Q: What is the target, and where does the binder sit?

A: The target is a bacterial T9SS C-terminal target domain-containing protein, possibly just one domain of it. The binder, a nanobody, sits on a site made mostly of beta strands, with a few loop residues. Everything described here, structures and outcomes alike, is a model's prediction, plausible but untested.

Q: These are the starting sequences, each numbered sequentially rather than by an antibody scheme.

Target: MASVSPNPFNPTAMISYDLPEAADVKLTVYNVAGAEVAQLVNGRRDAGSHVVAFDGSHLASGVYLYKLQAGNLTFTEKMILLK

Binder: QVQLVESGGGLVQAGGSLRLSCAASGFTTGIYNAYWYRQAPGKEREWVAAILSTGDDTRYADSVKGRFTISRDNAKNTVYLQMNSLKPEDTAVYYCNVDERISPLTVLDYWGQGTQVTVSA

A model of the two together, with the target as the first chain:
């Protein structure tokens, strides 16, 4: 389970995610064209509640996608940068 | 080599205060974003607070809002957690987690060894 707060955001969002067990986590942000614009997490995380900041100050307003990969699970959701 | 050293933990009575410090060394670009987590015995690690690179944007878990304040001194590469109105349920090992920006798009993160906080009734 993952979520973004605030949404829309300006220019920083907090992405929260919960891990039921320790996992290798990759959390990546893409624009609508599918290009990677940020890698926020790439590493091992213990079970529990986690948060990472996404700073969109250098990006244009618009829709972005974040993709959380934790073990075998993938979660993708959109977020809105509104400067 | 990057090192993070937490300090300031200890034993305190309920209602008391402690200030935790997380001193970073070996960073080339300084601390980017920083976070505090805690883990009580037999429980999962949980996020507590975050502070962004400029120090202007801070966020807190609901369980600590109004009692804890995260801050930073970029000149000293140090992050702090001021914990007031402590409760027995705040008893945990507290860990700092800090980012180093290695490119405009990519950060690396590091964890400290943890500092024990014990709040007696």
């Amino acid at each position: 389970m993952a979520s973004v707060s605030p949404n829309p955001f300006n220019p920083t969002a907090m992405i929260s995610y919960d891990l039921p067990e320790a996992a290798d986590v990759k959390l990546t942000v893409y624009n609508v064209a599918g290009a990677e614009v940020a890698q926020l997490v790439n590493g091992r995380r213990d079970a529990g509640s986690h948060v990472v900041a996404f700073d969109g100050s250098h990006l244009a307003s618009g829709v972005y996608l974040y993709k959380l990969q934790a073990g075998n699970l993938t979660f993708t959701e959109k977020m809105i940068l509104l400067k | 080599q990057v090192q993070l050293v937490e300090s300031g933990g200890g034993l305190v009575q309920a209602g008391g205060s402690l200030r935790l410090s997380c001193a970073a060394s070996g960073f080339t670009t300084g601390i980017y974003n920083a976070y505090w987590y805690r883990q009580a015995p037999g429980k999962e690690r949980e996020w507590v607070a975050a502070i962004l690179s400029t120090g202007d944007d801070t966020r807190y878990a609901d369980s600590v809002k109004g009692r804890f304040t995260i801050s930073r001194d970029n000149a000293k590469n140090t992050v702090y957690l001021q914990m007031n109105s402590l409760k027995p349920e705040d008893t945990a090992v507290y860990y700092c987690n800090v980012d180093e920006r290695i490119s405009p798009l990519t950060v690396l993160d590091y964890w400290g060894q943890g500092t024990q906080v014990t709040v007696s009734a």

Each variant is compared with the template, the best design so far. What does changing binder arginine 59 to tyrosine do?

A: Predicted binding is much weaker. Arg59, in CDR2, lies against target Met14, and with tyrosine the model finds no reliable arrangement for the complex. A rigid ring may fit poorly where a flexible chain rests.

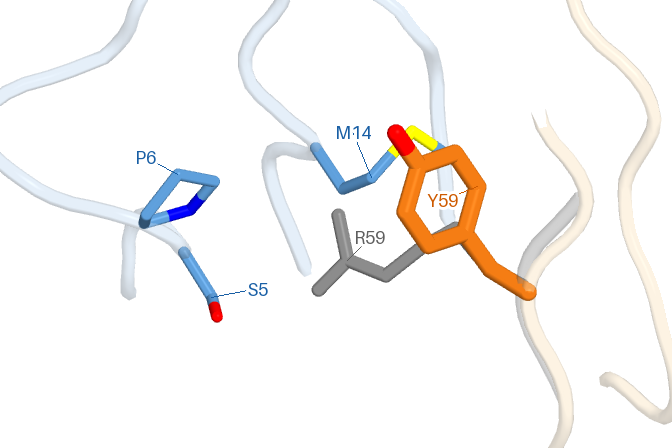
Arginine 59 to tyrosine, laid onto the template's pose near target Ser5, Pro6 and Met14, with the old side chain gray, the new one orange and target residues blue. Dashes in these pictures mark polar contacts in a single prediction; some don't hold up in repeat predictions, and the text doesn't count them.

Q: What about tyrosine 35 to leucine?

A: The variant is a far poorer predicted binder. Tyr35, in CDR1, presses against target Val52 and hydrogen-bonds to the backbone of target Ala53. Leucine has no hydroxyl for that bond, which may be why the docking becomes uncertain.

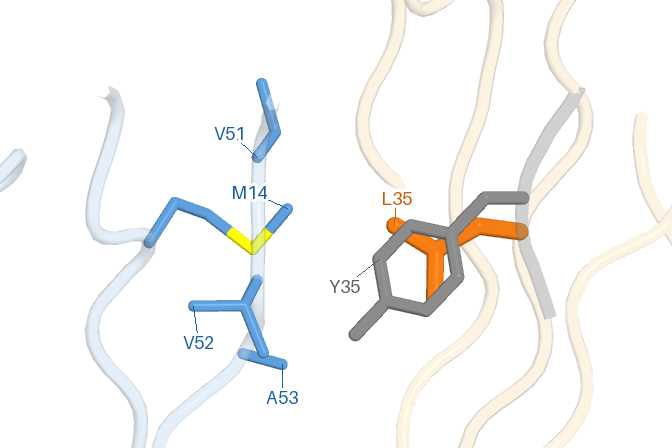
Tyrosine 35 to leucine, with target Met14, Val51, Val52 and Ala53.

Q: And arginine 59 to isoleucine?

A: Predicted binding is far weaker, with no dependable placement. Isoleucine might seem a natural partner for target Met14, but it is short, branched and uncharged, and any of those differences could matter.

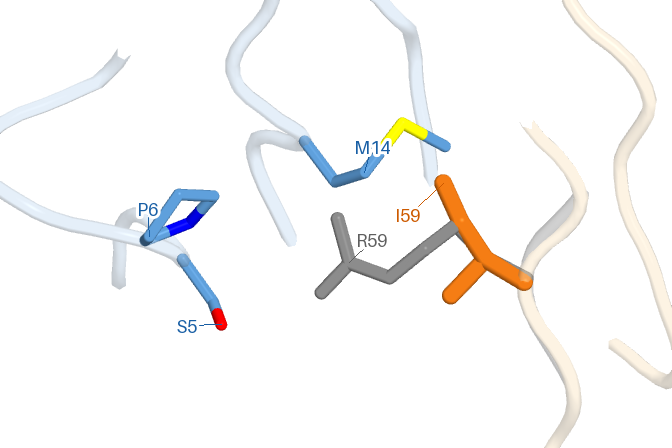
Arginine 59 to isoleucine, laid onto the template's pose near target Ser5, Pro6 and Met14.

Q: How does arginine 59 to methionine fare?

A: It makes a much poorer predicted binder, again without a settled position. Methionine is long and flexible, so those qualities appear insufficient beside target Met14 without arginine's charged tip.

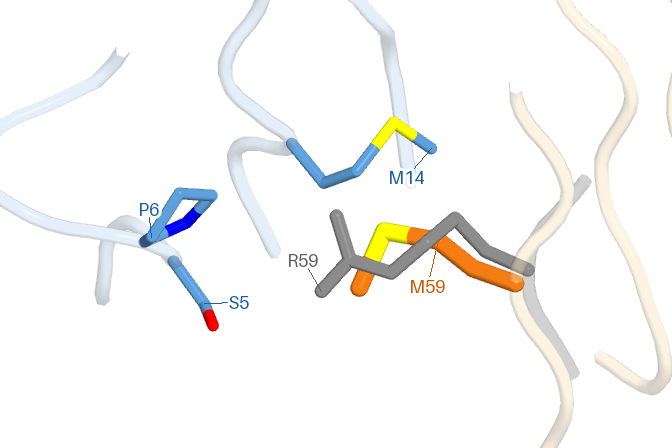
Arginine 59 to methionine, with target Ser5, Pro6 and Met14.

Q: What if tyrosine 32 to arginine, leucine 52 to glutamine and threonine 106 to proline come together?

A: Predicted binding is much weaker. In the template, Tyr32 grazes target Asp55, Leu52 rests on target Thr12, and Thr106 brushes target Gln39. The variant has no trustworthy docking, and no single replacement can be blamed.

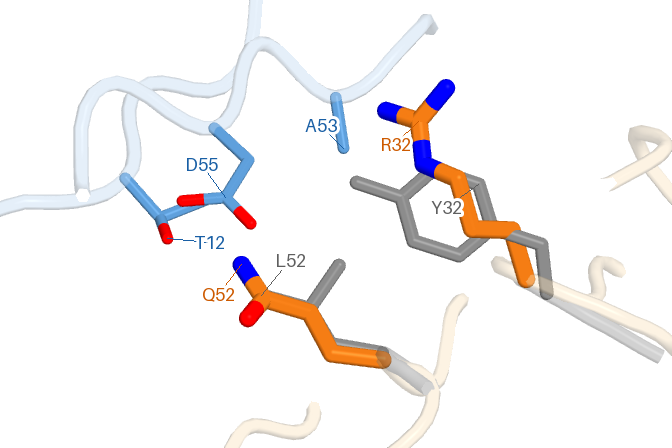
Tyrosine 32 to arginine and leucine 52 to glutamine, laid onto the template's pose near target Thr12, Ala53 and Asp55.

Q: What comes of aspartate 109 to tyrosine?

A: A far poorer predicted binder. Asp109, in CDR3, forms a salt bridge with the target's Arg45. Tyrosine removes the negative charge and adds bulk, which probably explains why the complex no longer settles.

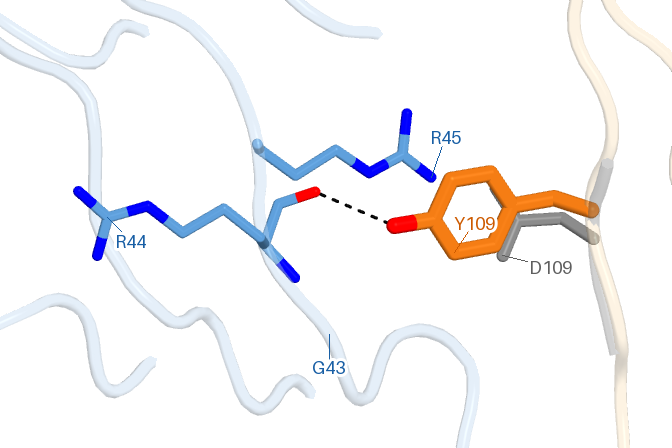
Aspartate 109 to tyrosine, with target Gly43, Arg44 and Arg45.

Q: How about alanine 50 to glycine, arginine 59 to leucine and leucine 105 to valine?

A: Predicted binding is far weaker, and the placement unreliable. Ala50 only skims target Met14, while Leu105 lies on target Val37 and shares a backbone hydrogen bond with target Gln39. Losing Arg59 could be enough, given the earlier variants, but the effects cannot be separated.

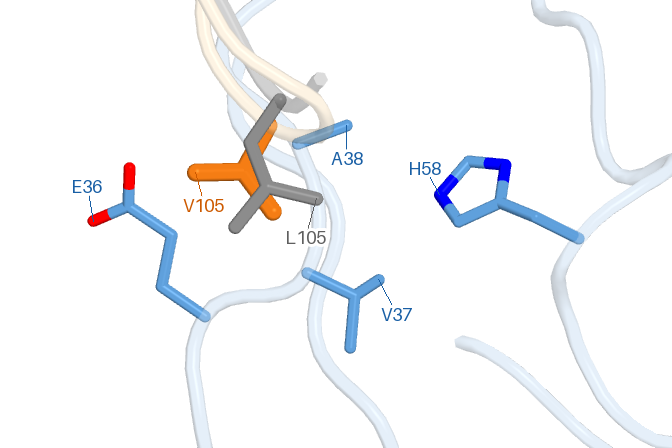
Leucine 105 to valine, with target Glu36, Val37, Ala38 and His58.

Q: And arginine 59 to tryptophan?

A: This variant is a much poorer predicted binder, with no clear docking. A broad aromatic surface apparently cannot substitute for arginine against target Met14.

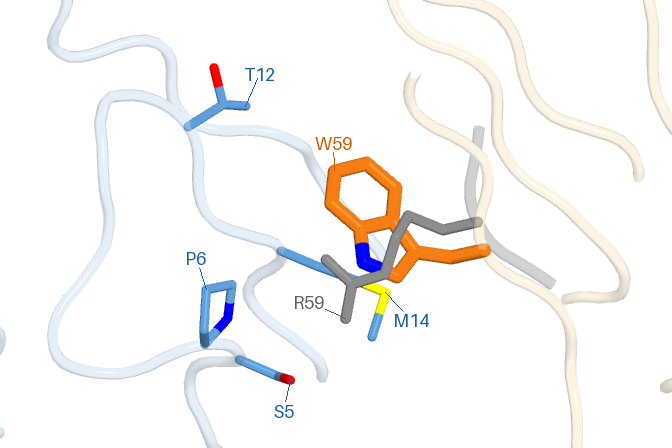
Arginine 59 to tryptophan, with target Ser5, Pro6, Thr12 and Met14.

Q: What does arginine 59 to glutamine give?

A: Much weaker predicted binding, and another unresolved complex. Glutamine is polar but shorter and neutral. Every replacement here removes the positive charge, so charge combined with reach may be what counts, though the contact with target Met14 does not explain why.

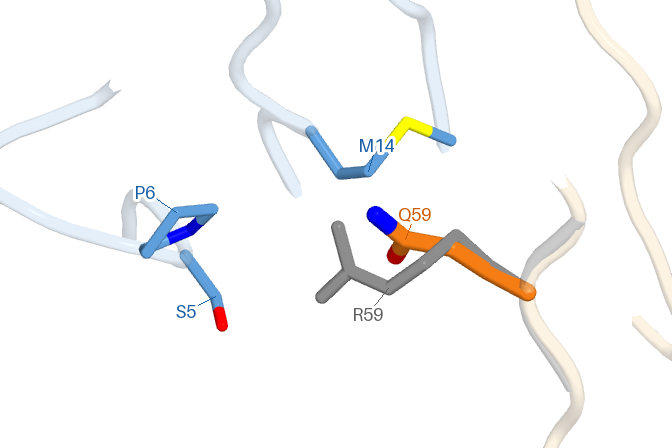
Arginine 59 to glutamine, laid onto the template's pose near target Ser5, Pro6 and Met14.

Q: What happens with tyrosine 32 to valine?

A: Predicted binding is essentially unchanged. The faint contact with target Asp55 disappears, and binder Trp47 gains a hydrogen bond with target Ser49. This CDR1 ring seems to contribute little. The starting design remains the template.

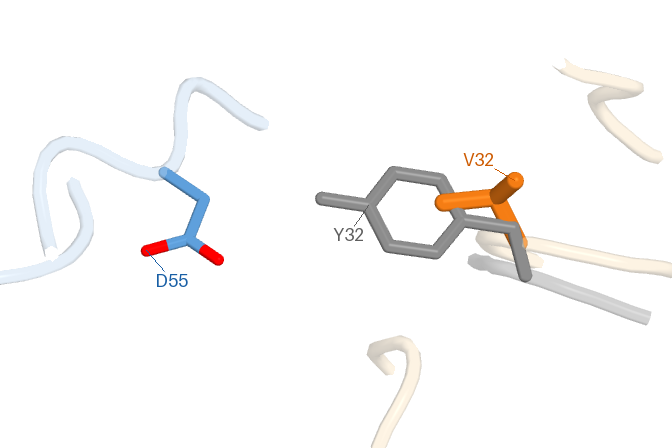
Tyrosine 32 to valine, with target Asp55.

Q: And alanine 50 to phenylalanine?

A: The result is a poorer predicted binder. Where Ala50, in CDR2, hardly reaches target Met14, the ring presses on both Met14 and Ala53 of the target, and binder Arg59 gains a hydrogen bond to the backbone of target Thr12. These added contacts do not explain the decline, though crowding is possible.

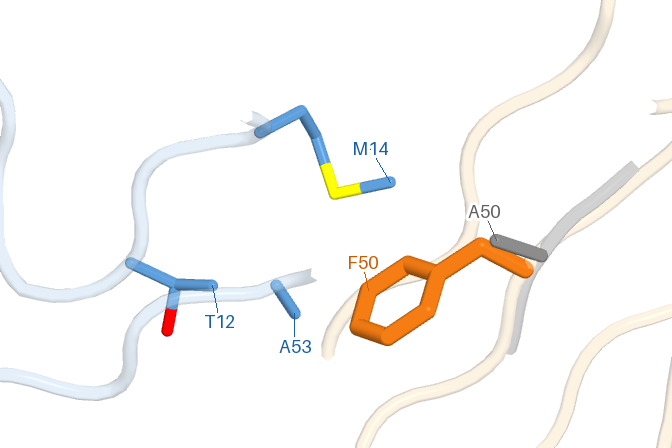
Alanine 50 to phenylalanine, with target Thr12, Met14 and Ala53.

Q: How does leucine 52 to phenylalanine turn out?

A: Predicted binding is much weaker. Leu52, in CDR2, sits against target Thr12, and with phenylalanine the model cannot place the binder convincingly. Both are hydrophobic, so size or shape is the likelier problem.

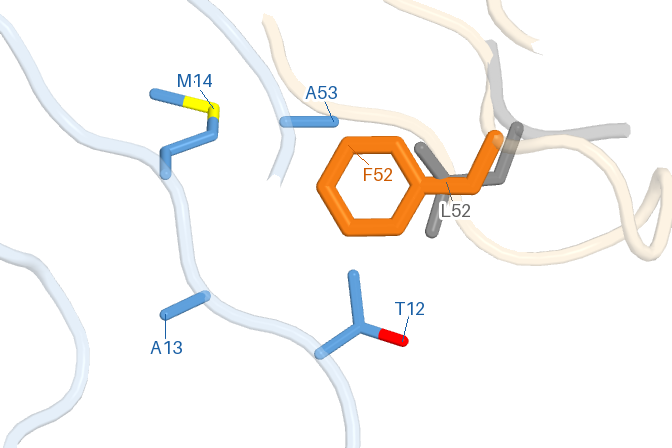
Leucine 52 to phenylalanine, with target Thr12, Ala13, Met14 and Ala53.

Q: What about threonine 28 to isoleucine, aspartate 57 to serine and leucine 105 to arginine?

A: This variant is a better predicted binder and becomes the template. Position 28, in CDR1, has no lasting target contact before or after, and position 57, in CDR2, loses a slight touch on target Thr12. Arg105 keeps leucine's contact with target Val37 and backbone bond to target Gln39. The contacts leave the gain unexplained.

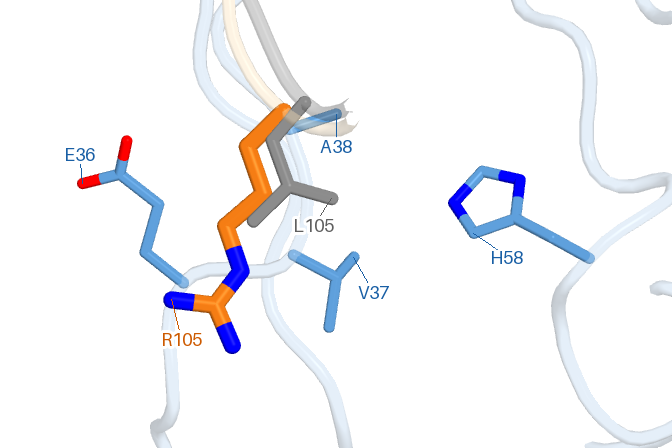
Leucine 105 to arginine, with target Glu36, Val37, Ala38 and His58.

Q: On that template, what does arginine 105 to leucine do?

A: Predicted binding is stronger, and the replacement is kept. The backbone bond from position 105 to target Gln39 goes, but leucine spreads over target Glu36, Val37 and Ala38, a largely nonpolar stretch that probably suits it. Binder Val107 gains contact with target Gln39 and Leu40, and binder Leu52 with target Ala53. Only Ile28 and Ser57 now differ from the start, so the improvement over it belongs to one or both.

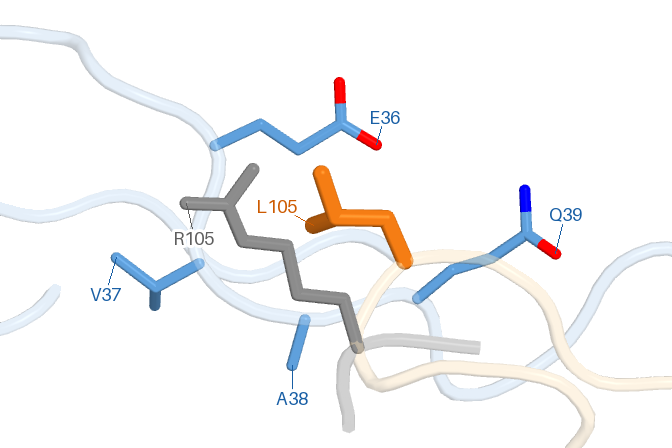
Arginine 105 to leucine, with target Glu36, Val37, Ala38 and Gln39.

Q: And leucine 52 to histidine?

A: It is a far poorer predicted binder, with no stable placement. In this template Leu52 nestles among target Thr12, Met14 and Ala53, a mostly nonpolar patch where a flat, polar ring may fit badly.

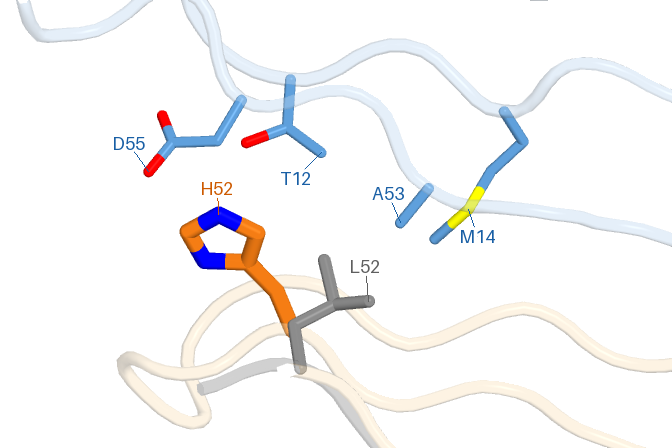
Leucine 52 to histidine, with target Thr12, Met14, Ala53 and Asp55.

Q: What is the effect of tyrosine 35 to isoleucine?

A: Predicted binding is far weaker, and the docking doubtful. Like leucine, isoleucine offers neither a ring for target Val52 nor a hydroxyl for the backbone of target Ala53. Hydrophobicity alone seems insufficient.

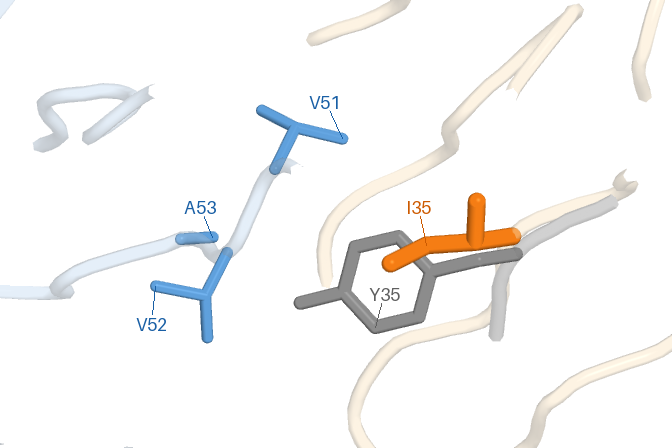
Tyrosine 35 to isoleucine, with target Val51, Val52 and Ala53.

Q: How about isoleucine 102 to proline?

A: The variant is a better predicted binder and takes over as the template. Neither residue holds a contact with the target, but binder Val107 now reaches target Val41, while binder Leu52 leaves target Thr12. Proline restricts the backbone, so it may hold CDR3 in a favorable shape.

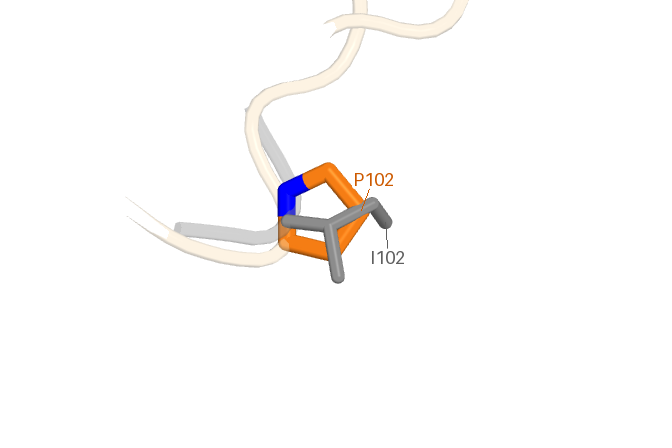
Isoleucine 102 to proline, with no target residue close enough to be drawn.

Q: What about leucine 52 to valine, asparagine 97 to valine and proline 104 to isoleucine?

A: Predicted binding is much weaker. Position 52 trades target Ala53 for Thr12, position 97 loses its light touch on target Arg45, and position 104 still just skims target Val37, Ala38 and Gln39. Binder Trp47 gains contacts with target Ser49 and His50, but binder Arg45 loses a backbone bond to target Ala47, and binder Trp111 comes off target Arg45. The interface seems to shift, with no one replacement identifiable as the cause.

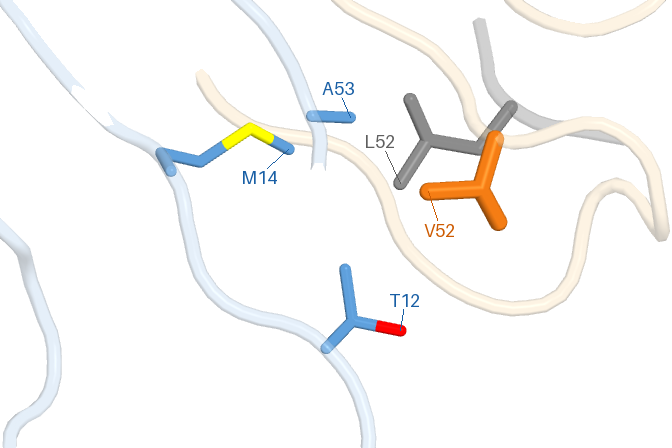
Leucine 52 to valine, with target Thr12, Met14 and Ala53.

Q: And asparagine 97 to aspartate?

A: That gives a poorer predicted binder. A negative charge near target Arg45 might look attractive, but aspartate only grazes it, as asparagine does, and forms no salt bridge. The contacts do not account for the loss, though an unpaired charge may be costly.

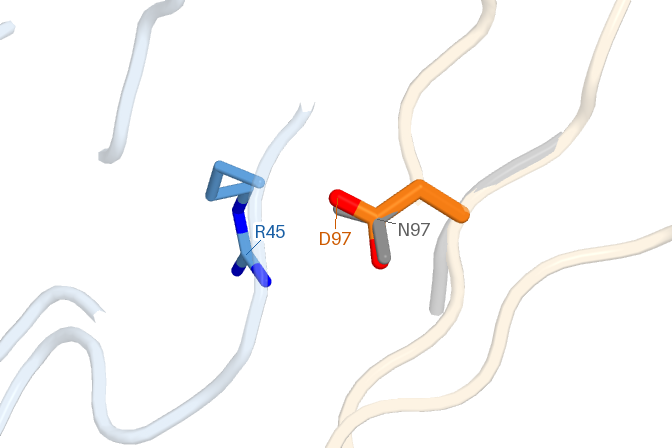
Asparagine 97 to aspartate, with target Arg45.

Q: Which design is best overall?

A: The one carrying threonine 28 to isoleucine, aspartate 57 to serine and isoleucine 102 to proline. It is a far better predicted binder than the start, with a confidently modelled interface.

Final binder: QVQLVESGGGLVQAGGSLRLSCAASGFITGIYNAYWYRQAPGKEREWVAAILSTGDSTRYADSVKGRFTISRDNAKNTVYLQMNSLKPEDTAVYYCNVDERPSPLTVLDYWGQGTQVTVSA

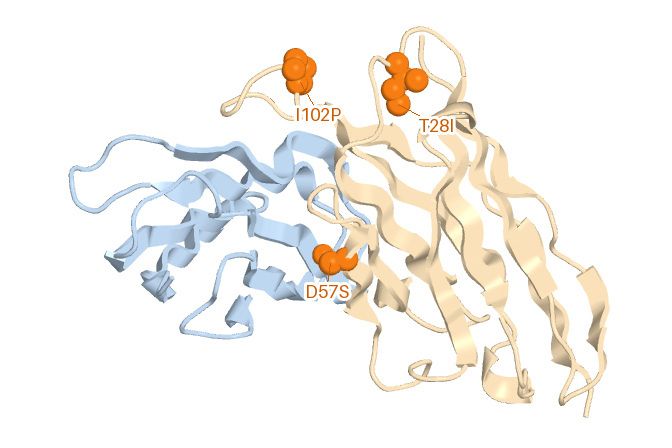
The whole final complex, with the target pale blue, the binder pale orange and the side chains that differ from the start as orange spheres.

Q: What does this target want from a binder?

A: The predictions favor a binder that hydrogen-bonds to the target's strand backbone and covers the neighboring side chains. Binder Tyr35 does this at target Ala53 and Val52, and binder Tyr37 at target Val51 and His50. Framework Arg45 and Trp47 pair their backbones with target Ser49, while framework Glu44 rests on target Ala47 and Gly48. Two salt bridges join binder Arg45 to target Asp46 and binder Asp109 to target Arg45, which binder Trp111 also leans on. Of these binder positions, only 35 and 109 are tested by replacement.

In CDR2, the model prefers arginine at 59 beside target Met14, leucine at 52 against target Ala53, and small alanine over phenylalanine at 50. In CDR3, it favors nonpolar Leu105 on target Glu36 and Val37, with binder Val107 along target Gln39 to Asn42. It disfavors losing the binder's Arg59, Tyr35 or Asp109, putting rings at 50 or 52, and placing aspartate at 97. The predicted gains come from binder positions with little or no direct contact, Pro102 and one or both of Ile28 and Ser57, while the central contacts are preserved.